Designing an antibody Fv against a Nostoc lysozyme inhibitor domain

A tryptophan on one of the target's strands lies among valines and threonines, with acidic side chains nearby. This is the site our antibody Fv faces on a C-type lysozyme inhibitor domain-containing protein from an unclassified Nostoc. Every structure and binding effect here is predicted by computer, and none is measured in a laboratory.

Target: MIAHFALPASADSTANLLLNLQCEGGYNVNIWKTKKSSELLYRSASSNGNLSLGKGTSQATEGVRVYKFQNGNYQYWVWDGTLDSQQSGTLEVYKDNSIQQKYACTKR

Starting Fv: VH: EVQLQQSGAELVKPGASVKLSCTASGFTIRNSFIHWVKQRPEQGLEWIGRILSVLDSIRYDPKFQGKATITADTSSNSAYLQVSSLTSEDTAVYYCARVDFDISAMAYWGQGTSVTVSS VL: DIQMTQTTSSLSASLGDRVTISCRASQDIDDSLNWYQQKPDGTVKLLIYYTSRLHSGVPSRFSGSGSGTDYSLTISNLEQEDVATYFCQQNYPLPRTFGGGTKLEIK

Numbering runs sequentially along each chain. Antibody residues are marked VH or VL, and unmarked residues belong to the target. The reference is the best design so far, initially the starting Fv.

1. Problem: VH L52 in CDR-H2 rests against V64 and W79, and VL R96 in CDR-L3 forms a salt bridge with E62. How would VH L52I with VL R96S change the interaction? Solution: It is predicted to weaken it greatly, and no reliable binding geometry emerges. Altered branching beside W79 or the lost charge pair could be responsible.

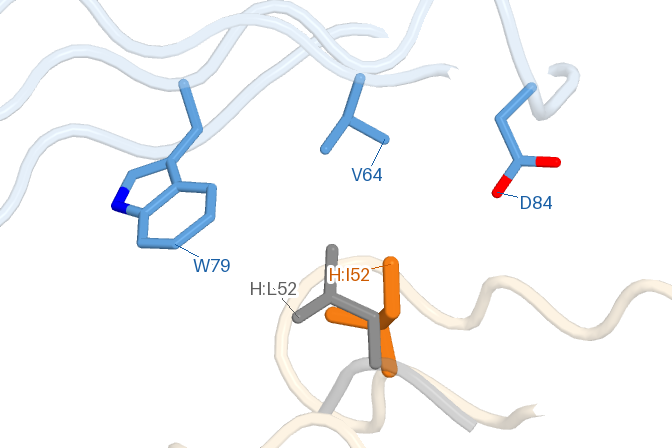
VH L52I near V64, W79 and D84, with the old side chain gray, the new one orange and target residues blue. Throughout, dashed lines are the polar contacts of just the one model drawn; some don't hold up in repeat predictions, and the text doesn't count them.

2. Problem: VH S104 in CDR-H3 hydrogen-bonds to T61, while VL N91 makes no lasting contact. Suppose VH S104G and VL N91S were present: would the Fv bind more poorly? Solution: No, it is predicted to be about as good. The glycine only grazes T61, the new serine stays clear of the target, and VH F101 gains contact with V64. The hydrogen bond appears dispensable.

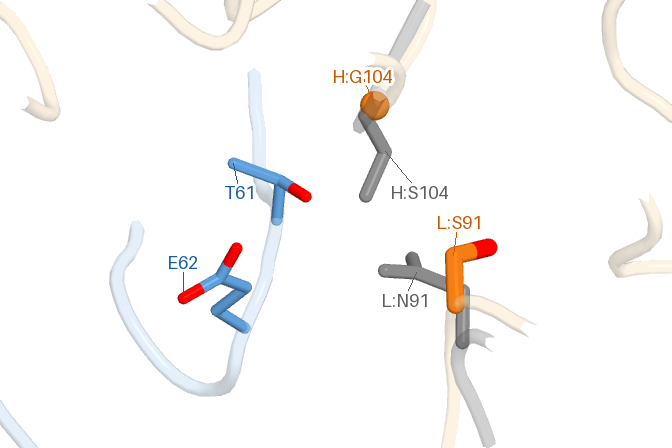
VH S104G and VL N91S with T61 and E62.

3. Problem: VH F101 in CDR-H3 lies across Q59, A60, T61, V66 and W79, and VH S104 bonds to T61. Does VH F101D with VH S104T improve binding? Solution: No, predicted binding is far worse, with no dependable placement. Replacing a broad ring with a charge on this largely nonpolar patch is the likelier cause, though the threonine may contribute.

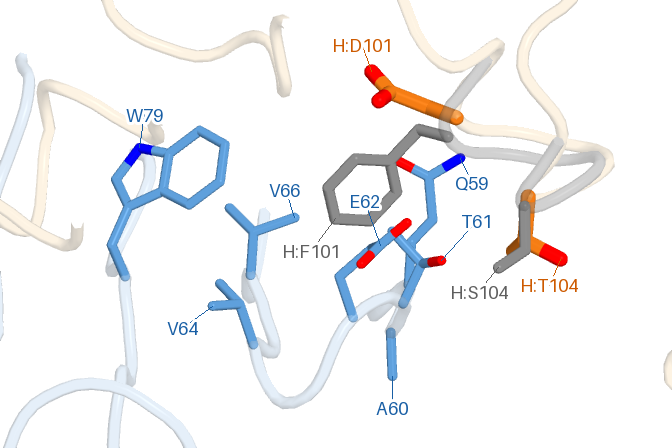
VH F101D and VH S104T, laid onto the earlier pose, with Q59, T61, V66 and W79.

4. Problem: Neither VH D56 in CDR-H2 nor VL N91 steadily touches the target. Is the mutant with VH D56L and VL N91L an improvement? Solution: Yes, a predicted improvement, and it becomes the reference. VH L56 packs against Q86 and bonds to it backbone to backbone. VH L55 gains similar bonds with Q86 and Q87, and VH S57 meets S85. Removing an aspartate near acidic D84 may help the loop settle, but VL L91, though making no contact, could share the credit.

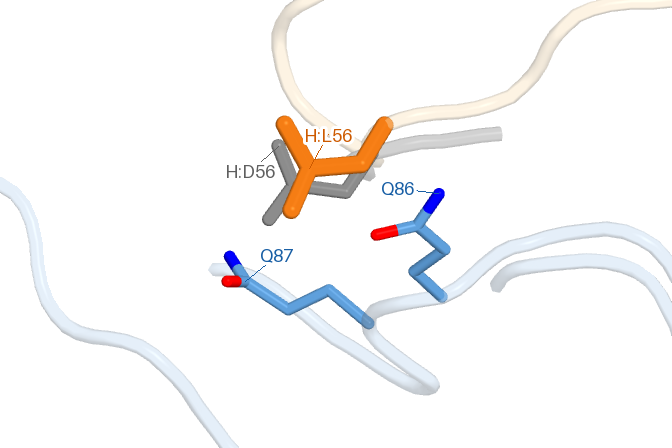
VH D56L with Q86 and Q87.

5. Problem: VH L56 now holds Q86, while VH S57 hydrogen-bonds to D84 and touches S85. Is VH L56F with VH S57R favourable? Solution: No, it is predicted to be strongly unfavourable, and the complex has no convincing arrangement. Arginine might seem to suit D84, but two larger neighbours probably crowd this loop.

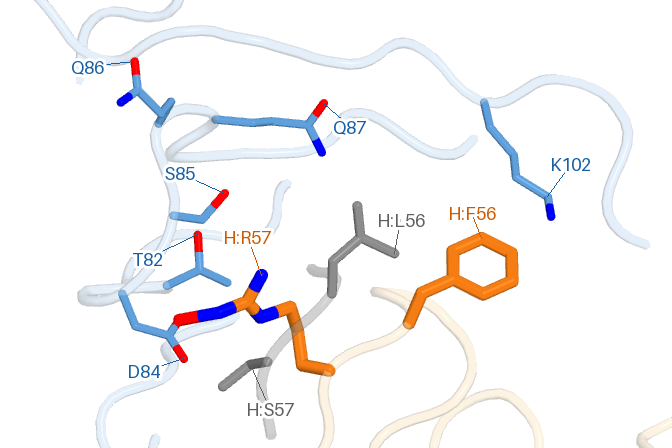
VH L56F and VH S57R with D84, S85, Q86 and Q87.

6. Problem: VH N31 in CDR-H1 touches W77 and W79 and hydrogen-bonds to the target's Y94, while VH D102 bonds to Q59. Can a mutant with VH N31S and VH D102N out-bind the reference? Solution: No, they tie in the prediction. The serine gives up W77, keeps its other partners and adds a bond to E92. The asparagine still bonds to Q59, suggesting that charge is unnecessary there.

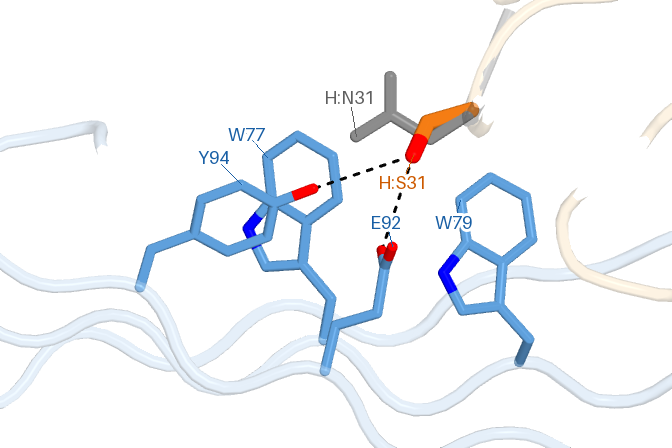
VH N31S with target residues W77, W79, E92 and Y94.

7. Problem: VH F33 in CDR-H1 sits against T61 and V64, and VL R96 pairs with E62. How would VH F33H with VL R96I affect the interaction? Solution: It is expected to weaken it severely, leaving no trustworthy docking. Nonpolar packing and a salt bridge are disturbed together, so this mutant alone cannot apportion the blame.

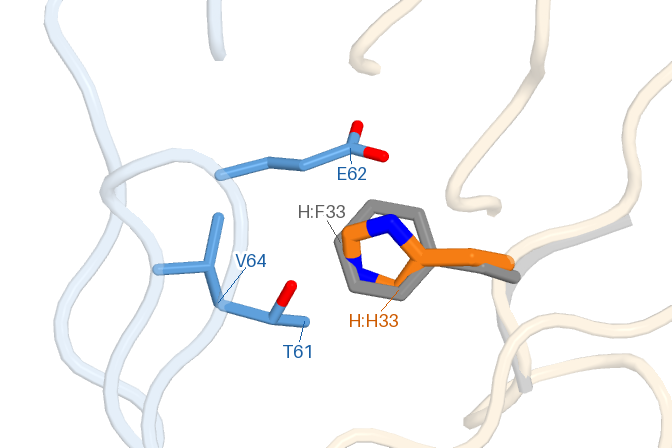
VH F33H, laid onto the earlier pose, with T61, E62 and V64.

8. Problem: Suppose VH F33H alone replaced the ring touching T61 and V64. Would the Fv be a poorer binder? Solution: Yes, a much poorer one by prediction. Histidine keeps T61 but loses V64, as does VH F101, and the salt bridge from VH R59 to D84 disappears. A smaller, more polar ring seems unable to cover the valine, and this change could suffice to explain the previous result.

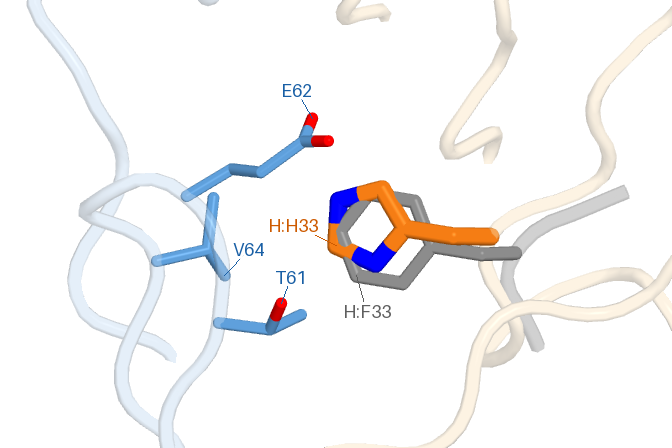
VH F33H with T61, E62 and V64.

9. Problem: VH T28 in CDR-H1 has no stable target contact. Does VH T28L make binding better? Solution: Yes, predicted binding goes up, and this mutant becomes the reference. The leucine just brushes the target's Y94, while VH F101 loses V64. These contacts do not explain the gain.

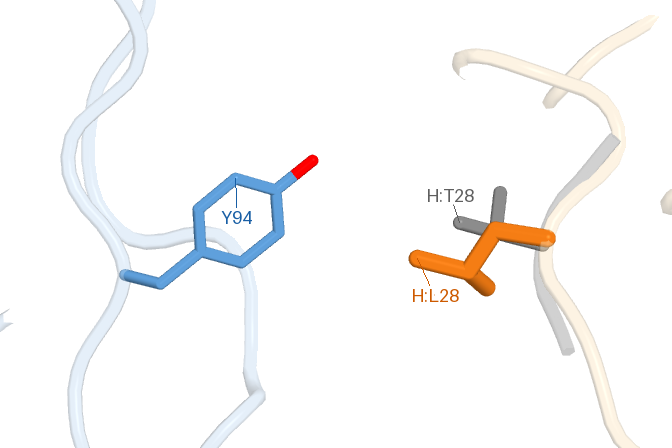
VH T28L with the target's Y94.

10. Problem: In CDR-L3, VL L94 scarcely reaches E62, and VL R96 forms a salt bridge with it. Does VL L94Y with VL R96T improve on the reference? Solution: Yes, it is a predicted improvement, and both changes are kept. VL Y94 packs against E62 and hydrogen-bonds to it, VL L91 touches it too, and VL Y92 meets E62 and G63. The threonine makes no steady contact, and E62 also loses a salt bridge with VH R50. A close-fitting pocket with a hydroxyl donor apparently can replace charge pairing, though neither change is tested alone.

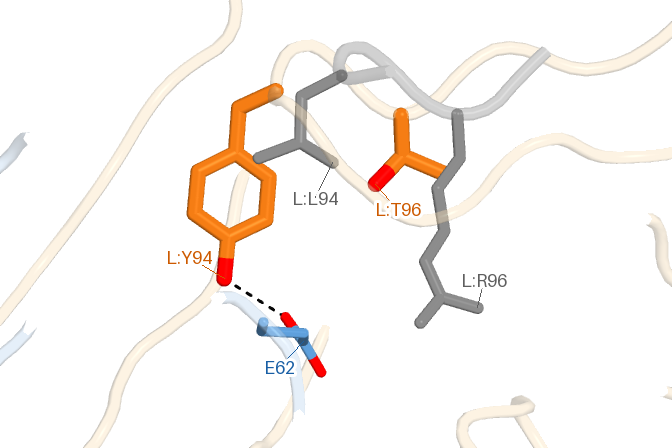
VL L94Y and VL R96T with E62.

11. Problem: VL Y92 now rests on E62 and G63. Is VL Y92F a favourable change? Solution: It is computed to be neutral. Phenylalanine keeps both contacts, so the hydroxyl seems to add little.

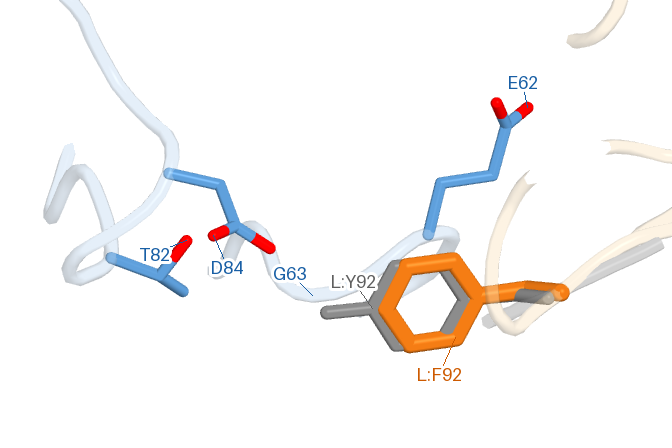
VL Y92F with E62, G63, T82 and D84.

12. Problem: VH V54 in CDR-H2 fits against W79, T90 and E92, with a backbone hydrogen bond to T90, while VH S57 now only skims S85. Can a mutant with VH V54Y and VH S57H out-bind the reference? Solution: No, it falls far short in the prediction and finds no credible fit. Tyrosine may be too large for the valine's niche, although the histidine could also interfere.

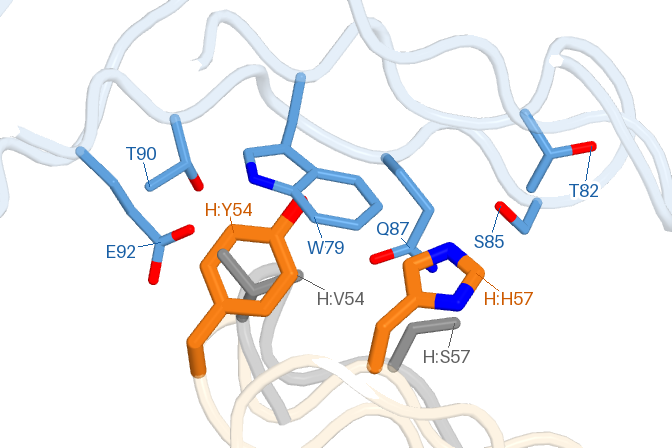
VH V54Y and VH S57H, laid onto the earlier pose, with W79, S85, T90 and E92.

13. Problem: VH F33 currently touches T61, E62 and V64. How would VH F33K change the interaction? Solution: It is predicted to weaken it sharply. Lysine forms a salt bridge with E62 but abandons T61 and V64, and VH L55 also loses V64. As with histidine, the nonpolar cover seems to be missed, and a charge pair does not repay it.

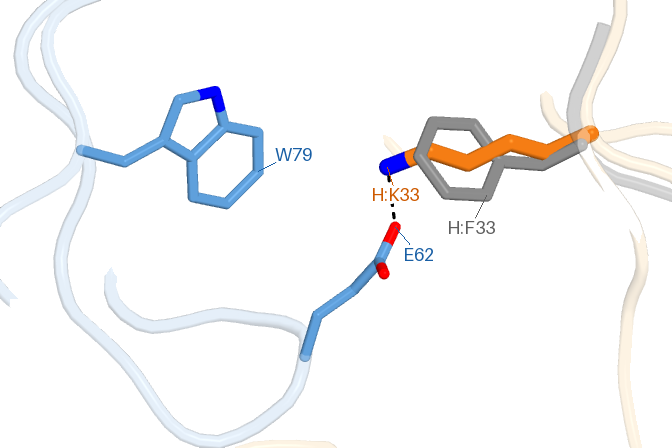
VH F33K with E62 and W79, the old binder laid onto the new pose.

14. Problem: VH L55 in CDR-H2 nestles among V64, W79, G81 and G89. Suppose VH L55H were present: would binding be poorer? Solution: Yes, far poorer as modelled. Histidine keeps W79, touches T82 and hydrogen-bonds to T90, and VH R59 gains a bond to the L83 backbone. However, the other leucine contacts vanish and VH V54 loses its hold on T90. A polar ring probably fits this hollow badly and shifts the loop.

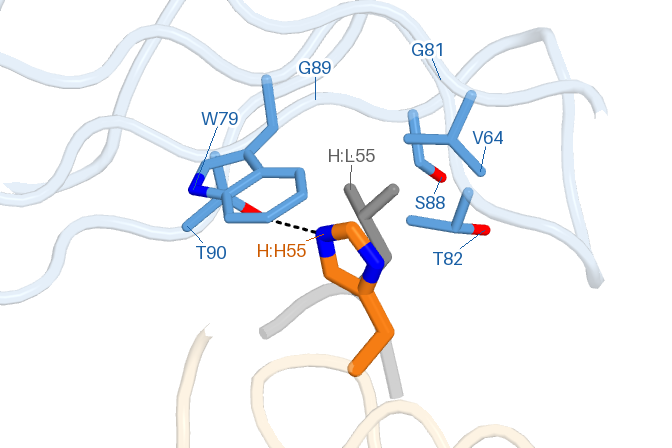
VH L55H with V64, W79, G81, T82, G89 and T90.

15. Problem: VL S32 in CDR-L1 has no regular target contact, and VL Y92 lies against E62 and G63. Does VL S32K with VL Y92F improve binding? Solution: No, predicted binding stays about the same. The phenylalanine again keeps both contacts, and the lysine finds no steady partner, which probably explains its small effect.

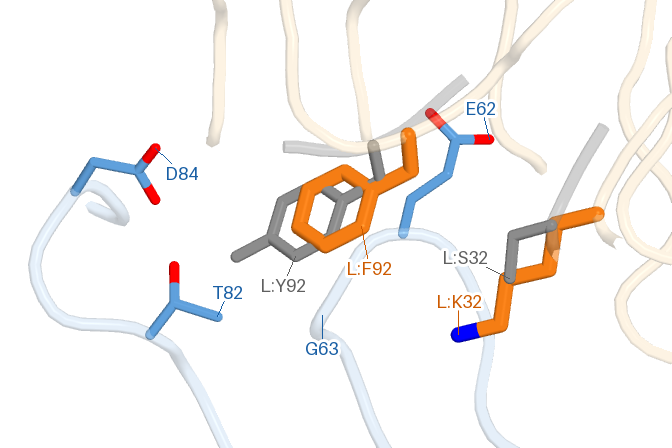
VL S32K and VL Y92F with E62, G63, T82 and D84.

The best design is mutant 10, carrying VH T28L, VH D56L, VL N91L, VL L94Y and VL R96T. It is predicted to bind far better than the starting Fv, with a confidently modelled interface.

Final Fv: VH: EVQLQQSGAELVKPGASVKLSCTASGFLIRNSFIHWVKQRPEQGLEWIGRILSVLLSIRYDPKFQGKATITADTSSNSAYLQVSSLTSEDTAVYYCARVDFDISAMAYWGQGTSVTVSS VL: DIQMTQTTSSLSASLGDRVTISCRASQDIDDSLNWYQQKPDGTVKLLIYYTSRLHSGVPSRFSGSGSGTDYSLTISNLEQEDVATYFCQQLYPYPTTFGGGTKLEIK

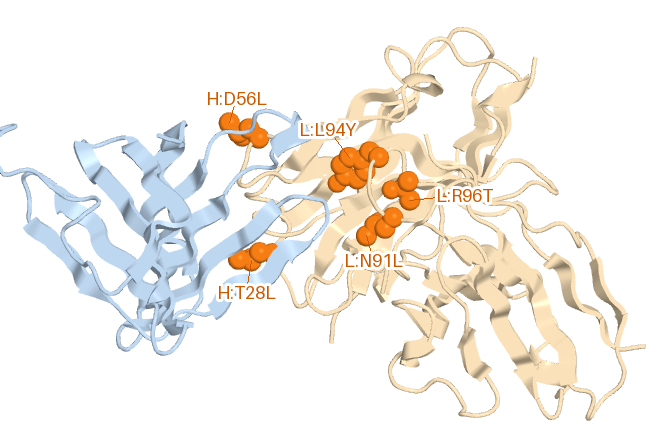
The final complex, with the target pale blue, the binder pale orange and side chains that differ from the start as orange spheres.

What does this target want? The predictions favor nonpolar cover over V64, W79 and their neighbours: phenylalanines at VH 33 and 101, leucines at VH 52 and 55, and a compact valine at VH 54. The evidence is clearest for VH F33 and VH L55, each changed alone.

Around E62, they favor enclosure, with hydrogen bonds from VL Y94 and VH H35, packing from VL L91 and VH V99, and either tyrosine or phenylalanine at VL 92. VH R59 supplies a salt bridge to D84. Small polar side chains suit VH 31 and 102, and VH 104 appears to tolerate glycine. Leucines at VH 28 and 56 accompany predicted gains, although neither is a steady contact in the final model.

The predictions discourage polar or charged replacements in the nonpolar core, even those that gain a bond, and paired bulky changes along VH 54 to 57.